Mutating a minibinder against a MafB-related protein

The target was a MafB-related protein from Pseudomonadota, possibly a single domain of the full protein. Its binding site consisted mostly of strands and loops, offering backbone for hydrogen bonding and a hydrophobic patch among polar and charged residues.

Target sequence: MVKTADGYKAIARIRTGDLVFAKDEASGKTGYKPVTARYGNPYQETVYIEISDGIGNNQTLISNRIHPFYSQGKWIQAGRLKKGDTLLSESGAKQTVQNITLKQQPLKAYNLTVADWHTYFVKGNQAETEGVWVHNACPIKPKPTNHAQQRKEEAKNDSHRSVGDSNRVVREGKQYLDSDTGNHVYVKGDKVVILTPDGRQVTQFKNSKANTSKRVKNGKWTPK

The starting design was a 63-residue minibinder: MTDLDVTNAEEGQPMEILVEDQAWRSLKSLADDGFEGIVYVRTLDGRWVPVRPRDVRLVREHQ

All structures and effects on binding came from computation rather than measurement.

In the starting model, the binder's Tyr40 paired its backbone with target Gln204. Binder residues Leu30, Phe35 and Val39 gathered around target Phe205, while the binder's Trp48 lay across target Gln201, Val202 and Thr203. Salt bridges joined binder Glu20 to target Arg200, and binder Asp33 to target Arg215 and Lys220. Every mutation was in the binder, and each variant was built from and compared with the running best, initially the starting design.

The first variant, Leu27→His, was predicted to bind more weakly. Leu27 sat in the binder's helix without a persistent target contact, and with histidine there the binder could not be placed reliably. A leucine can support a fold without touching the target, so a more polar ring may have disturbed the binder's own packing.

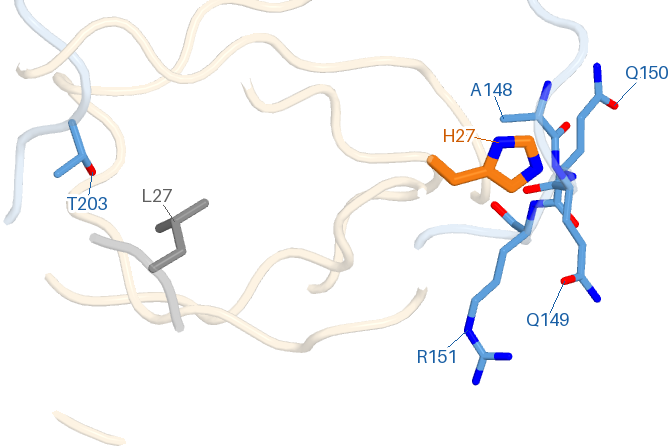
Leu27→His overlaid on the earlier pose near target Gln150, Arg151 and Thr203, with the old side chain gray, the new one orange and target residues blue. Only one of the repeated predictions is pictured each time, with dashes for its possible hydrogen bonds; the description keeps to bonds found in a majority of the models.

Combining Leu27→Gln with Arg60→Ser was computed to be unfavorable. Neither the helical leucine nor Arg60, in the fifth strand, had steadily engaged the target, and the new binding mode was uncertain. Lost hydrophobic packing at position 27 was again plausible, although the serine could also have contributed.

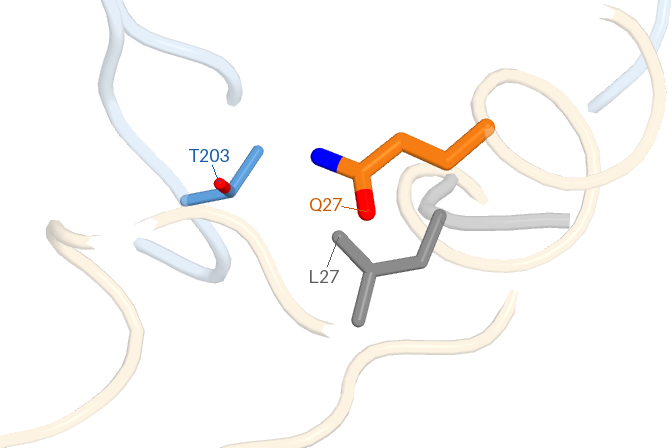
Leu27→Gln overlaid on the earlier pose, with target Thr203.

Arg25→Tyr was predicted to diminish binding. The arginine had rested against target Thr181 from the helix, whereas the tyrosine variant gave no dependable complex. A rigid aromatic ring may have fitted beside this target loop less well than a flexible, charged chain.

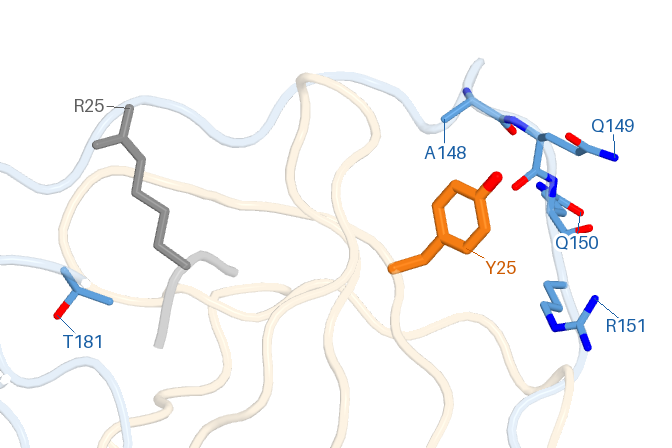
Arg25→Tyr on the earlier pose, near target Arg151 and Thr181.

The variant carrying Leu30→Tyr and Trp48→Gln was expected to be a weaker binder. Its contacts could not be assigned with confidence, but both mutations altered existing packing. Tyrosine added bulk and a hydroxyl where leucine had met target Phe205, and glutamine removed the broad ring covering target Gln201 through Thr203. Either could have been responsible.

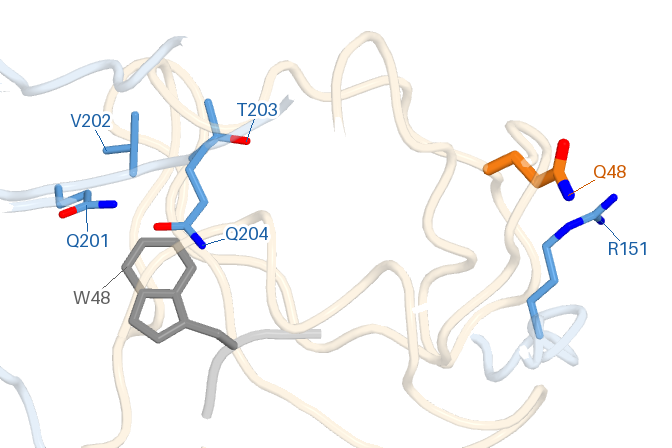
Trp48→Gln on the earlier pose, beside target Gln201 through Gln204.

Together, Thr7→Tyr and Val51→Lys were predicted to be damaging. These positions, in the first and fourth strands, had no lasting contact with the target, and the variant's placement was unreliable. The contacts did not explain the result.

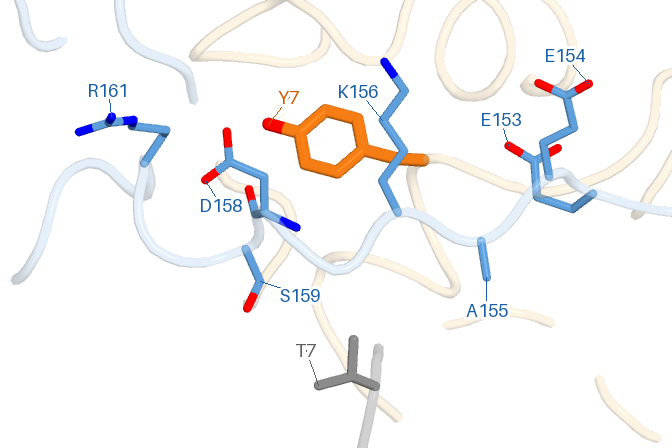
Thr7→Tyr on the earlier pose, near target Glu154, Lys156 and Arg161.

Weaker binding was also predicted for Ala23→Val with Asp33→Gln, which yielded no convincing arrangement on the target. In the helix, Ala23 had fitted against target Val202, and Asp33 had paired with target Arg215 and Lys220. Branched valine might have crowded the first site, while neutral glutamine could not form salt bridges at the second. Their effects were not separated.

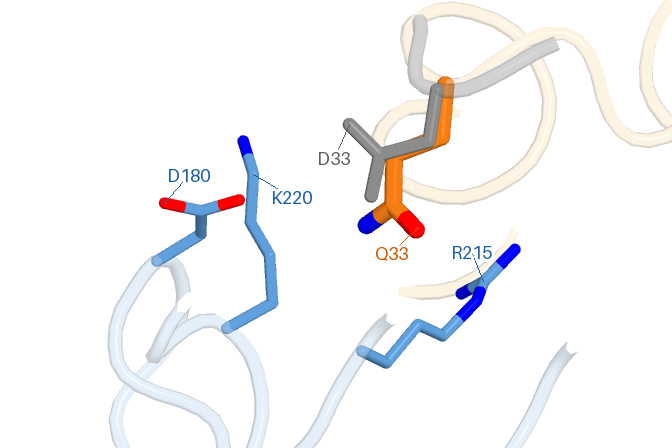
Asp33→Gln on the earlier pose, with target Asp180, Arg215 and Lys220.

Leu27→Glu with Asp55→Thr was computed to be unfavorable. Like Leu27, the loop residue Asp55 had lacked a steady target partner, and the new complex was poorly defined. Histidine, glutamine and glutamate at position 27 had all accompanied setbacks, suggesting a preference for a hydrophobic residue, though only histidine was tested alone.

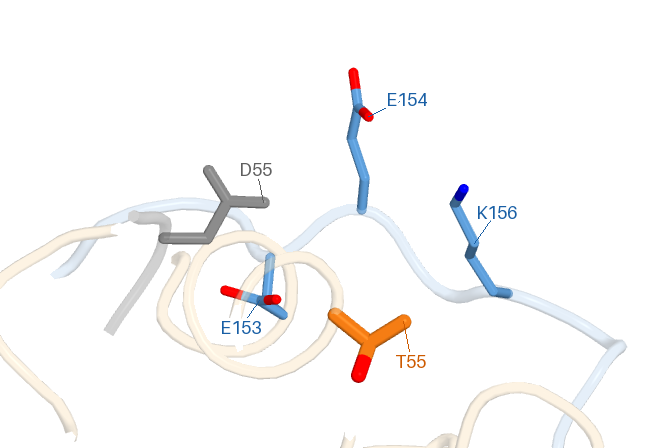
Asp55→Thr on the earlier pose, near target Glu153, Glu154 and Lys156.

Pairing Thr7→Tyr with Ile38→Trp gave a variant predicted to bind more weakly. Thr7 had made no regular target contact, while Ile38, in a loop, had only grazed target Phe205 and Lys206. No trustworthy pose emerged. Tryptophan may have been too bulky, but the tyrosine, shared with an earlier unfavorable variant, was also a candidate.

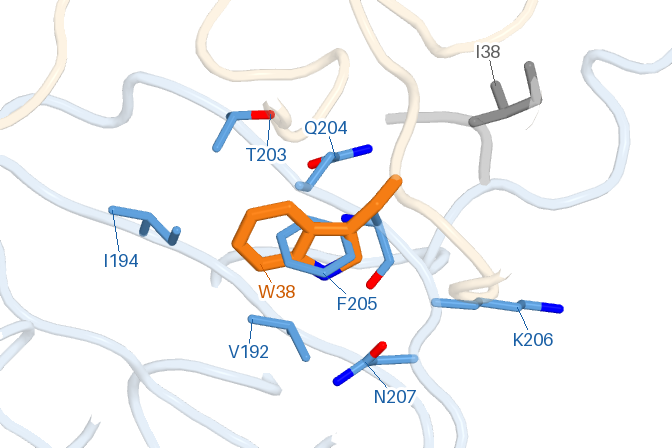
Ile38→Trp on the earlier pose, near target Phe205, Lys206 and Asn207.

Ser29→His was predicted to be damaging. The helical serine had hydrogen-bonded to target Asp180, and the variant's contacts were uncertain. Histidine can also donate a hydrogen bond, but its larger ring may not have matched the geometry of the small hydroxyl. The starting design remained the running best.

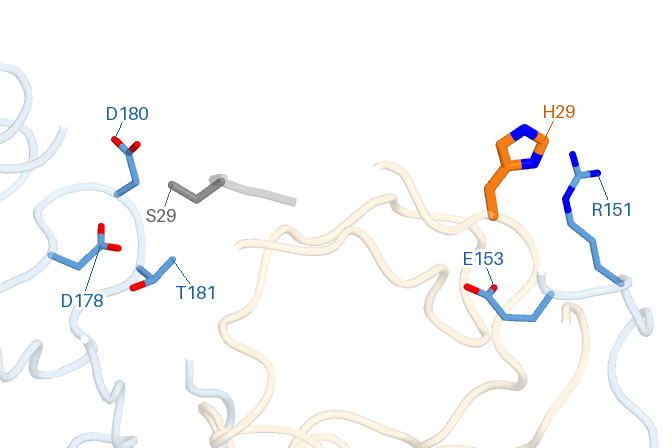
Ser29→His on the earlier pose, with target Asp178, Asp180 and Thr181.

Gly37→Asp was predicted to boost binding greatly, and it was carried forward. Neither residue at this loop position made a steady target contact, but the binder shifted on the target. Binder Asp3 gained a hydrogen bond to target Thr16, and binder Gln13 settled against target Tyr39 and hydrogen-bonded to Asn41. The bond from binder Ser29 to target Asp180 was lost. Because glycine is unusually flexible, replacing it may have acted indirectly by restricting the loop's shape.

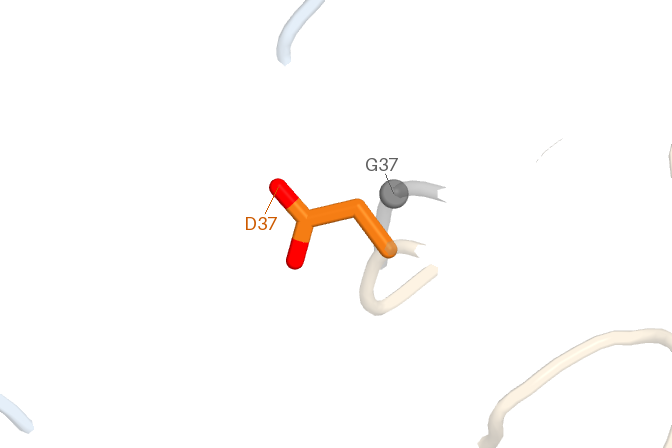
Gly37→Asp with the old binder laid onto the new pose and no target residue close enough to draw.

On this new running best, Arg47→Glu was computed to be strongly unfavorable. The arginine, in the fourth strand, had only brushed target Thr113 and Asn136, yet reversing its charge left the binding mode unresolved. Such light contacts did not account for so large an effect.

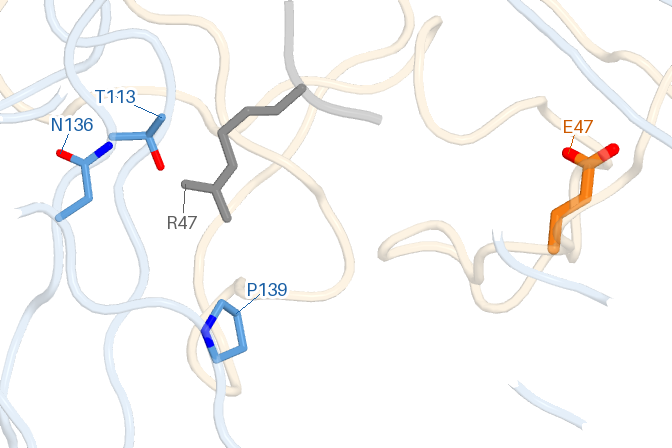
Arg47→Glu on the earlier pose, near target Thr113, Asn136 and Pro139.

With Asp3→Ser and Gln13→Arg, the design was predicted to bind more tightly and became the running best. In the first strand, serine kept the aspartate's hydrogen bond to target Thr16 and also bonded to its backbone, in place of the earlier packing. In the second, arginine preserved the glutamine's contacts with target Tyr39 and Asn41. Binder Glu16 also gained a hydrogen bond to target Thr16. Better polar pairing around that loop may have helped, but neither mutation was isolated.

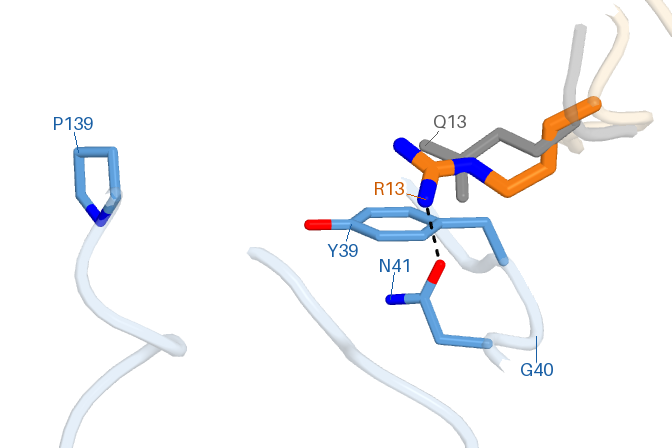
Gln13→Arg with target Tyr39, Gly40 and Asn41.

Glu20→Lys was expected to make a weaker binder and was not kept. From its loop, lysine still lay against target Arg200 and Val202, as glutamate had, but the salt bridge to Arg200 disappeared. With packing preserved, the negative charge was probably what mattered.

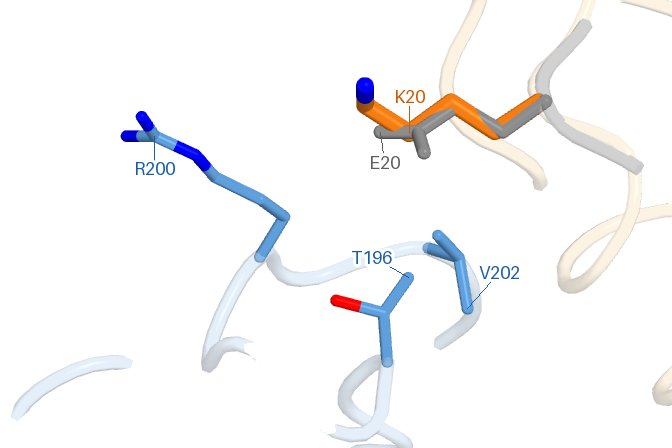
Glu20→Lys with target Thr196, Arg200 and Val202.

Val41→Thr combined with Arg47→Glu was predicted to be advantageous, and both were retained. In the third strand, Val41 had leaned on target Thr203, whereas threonine only skimmed Val202. Glu47 kept just the arginine's faint contact with target Thr113. Elsewhere, binder Ser29 regained its bond to target Asp180, and binder Asp45 traded a hydrogen bond with target Thr36 for one to the backbone of Asp116, despite their like charges. Packing was lost between binder Glu20 and target Val202, and between binder Leu27 and target Thr203, a contact acquired since the start.

These mixed changes offered no clear explanation. Arg47→Glu had fared badly alone, so its effect apparently depended on context, which now included Ser3 and Arg13 as well as Thr41.

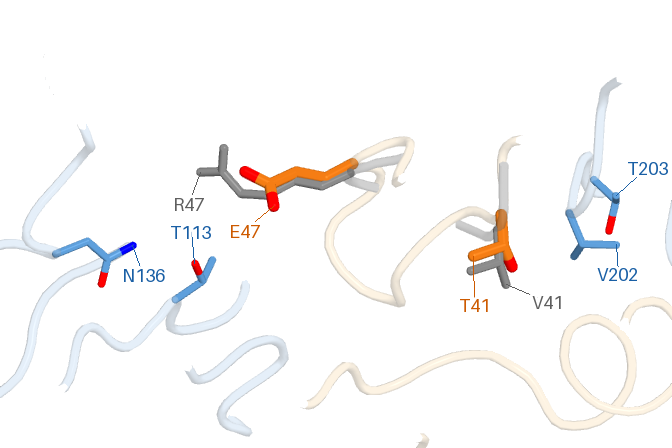
Val41→Thr and Arg47→Glu with target Thr113, Asn136, Val202 and Thr203.

Trp48→His was predicted to diminish binding sharply. Tryptophan had spanned target Gln201 through Gln204, but histidine scarcely reached Gln201. Binder Arg13 also lost its packing with target Tyr39, and binder Ser26 its hydrogen bond to target Thr203, although binder Glu20 returned to target Val202. The smaller ring probably could not cover enough of the strand, a reading consistent with the earlier variant containing Trp48→Gln.

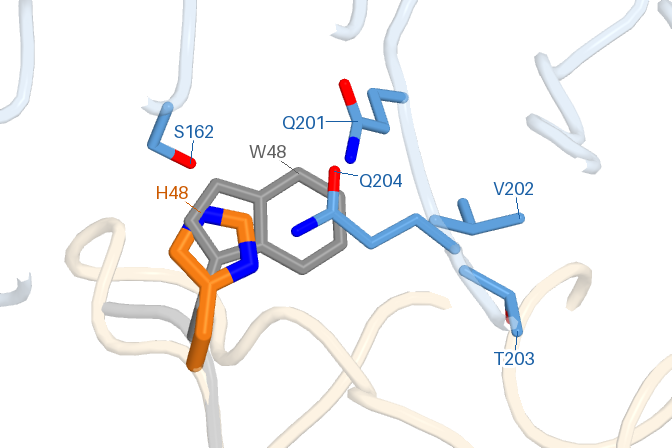
Trp48→His with target Ser162 and Gln201 through Gln204.

The best design overall carried Asp3→Ser, Gln13→Arg, Gly37→Asp, Val41→Thr and Arg47→Glu. Its interface was modelled with confidence, and it was predicted to bind far more tightly than the starting design.

Final sequence: MTSLDVTNAEEGRPMEILVEDQAWRSLKSLADDGFEDIVYTRTLDGEWVPVRPRDVRLVREHQ

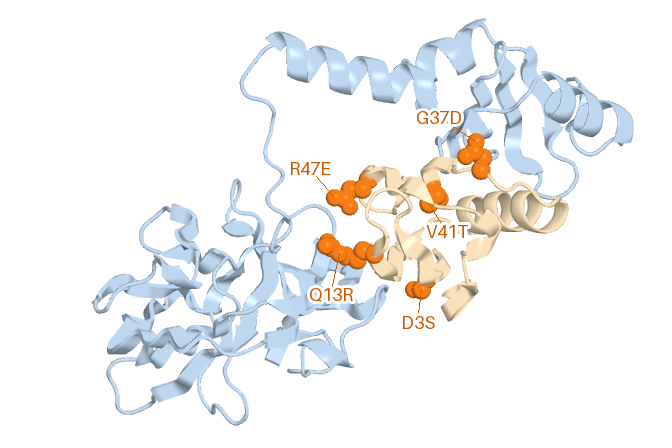
The whole final complex, with the target pale blue, the binder pale orange and side chains that differ from the start as orange spheres.

Against this target, the predictions favored a binder that paired backbones along two stretches: binder Glu16 and Leu18 with target Arg38 and Thr36, and binder Tyr40 and Arg42 with target Gln204 and Val202. The favored design placed a large aromatic residue at position 48 across target Gln201 through Gln204, and hydrophobic residues at 30, 35 and 39 around target Phe205. Acidic side chains at 20 and 33 met target Arg200 and Lys220, with the clearer evidence for position 20. Small hydroxyl-bearing residues at 3, 26 and 29 bonded to target Thr16, Thr203 and Asp180, and a long polar chain at 13 reached target Tyr39 and Asn41.

The predictions disfavored shrinking the binder's Trp48, reversing the charge at 20, putting a polar residue at 27, and introducing tyrosine at 25 or histidine at 29. They also rewarded changes with little direct contact, favoring aspartate over glycine at 37 and accepting glutamate at 47 only in the design that also held Ser3, Arg13 and Thr41.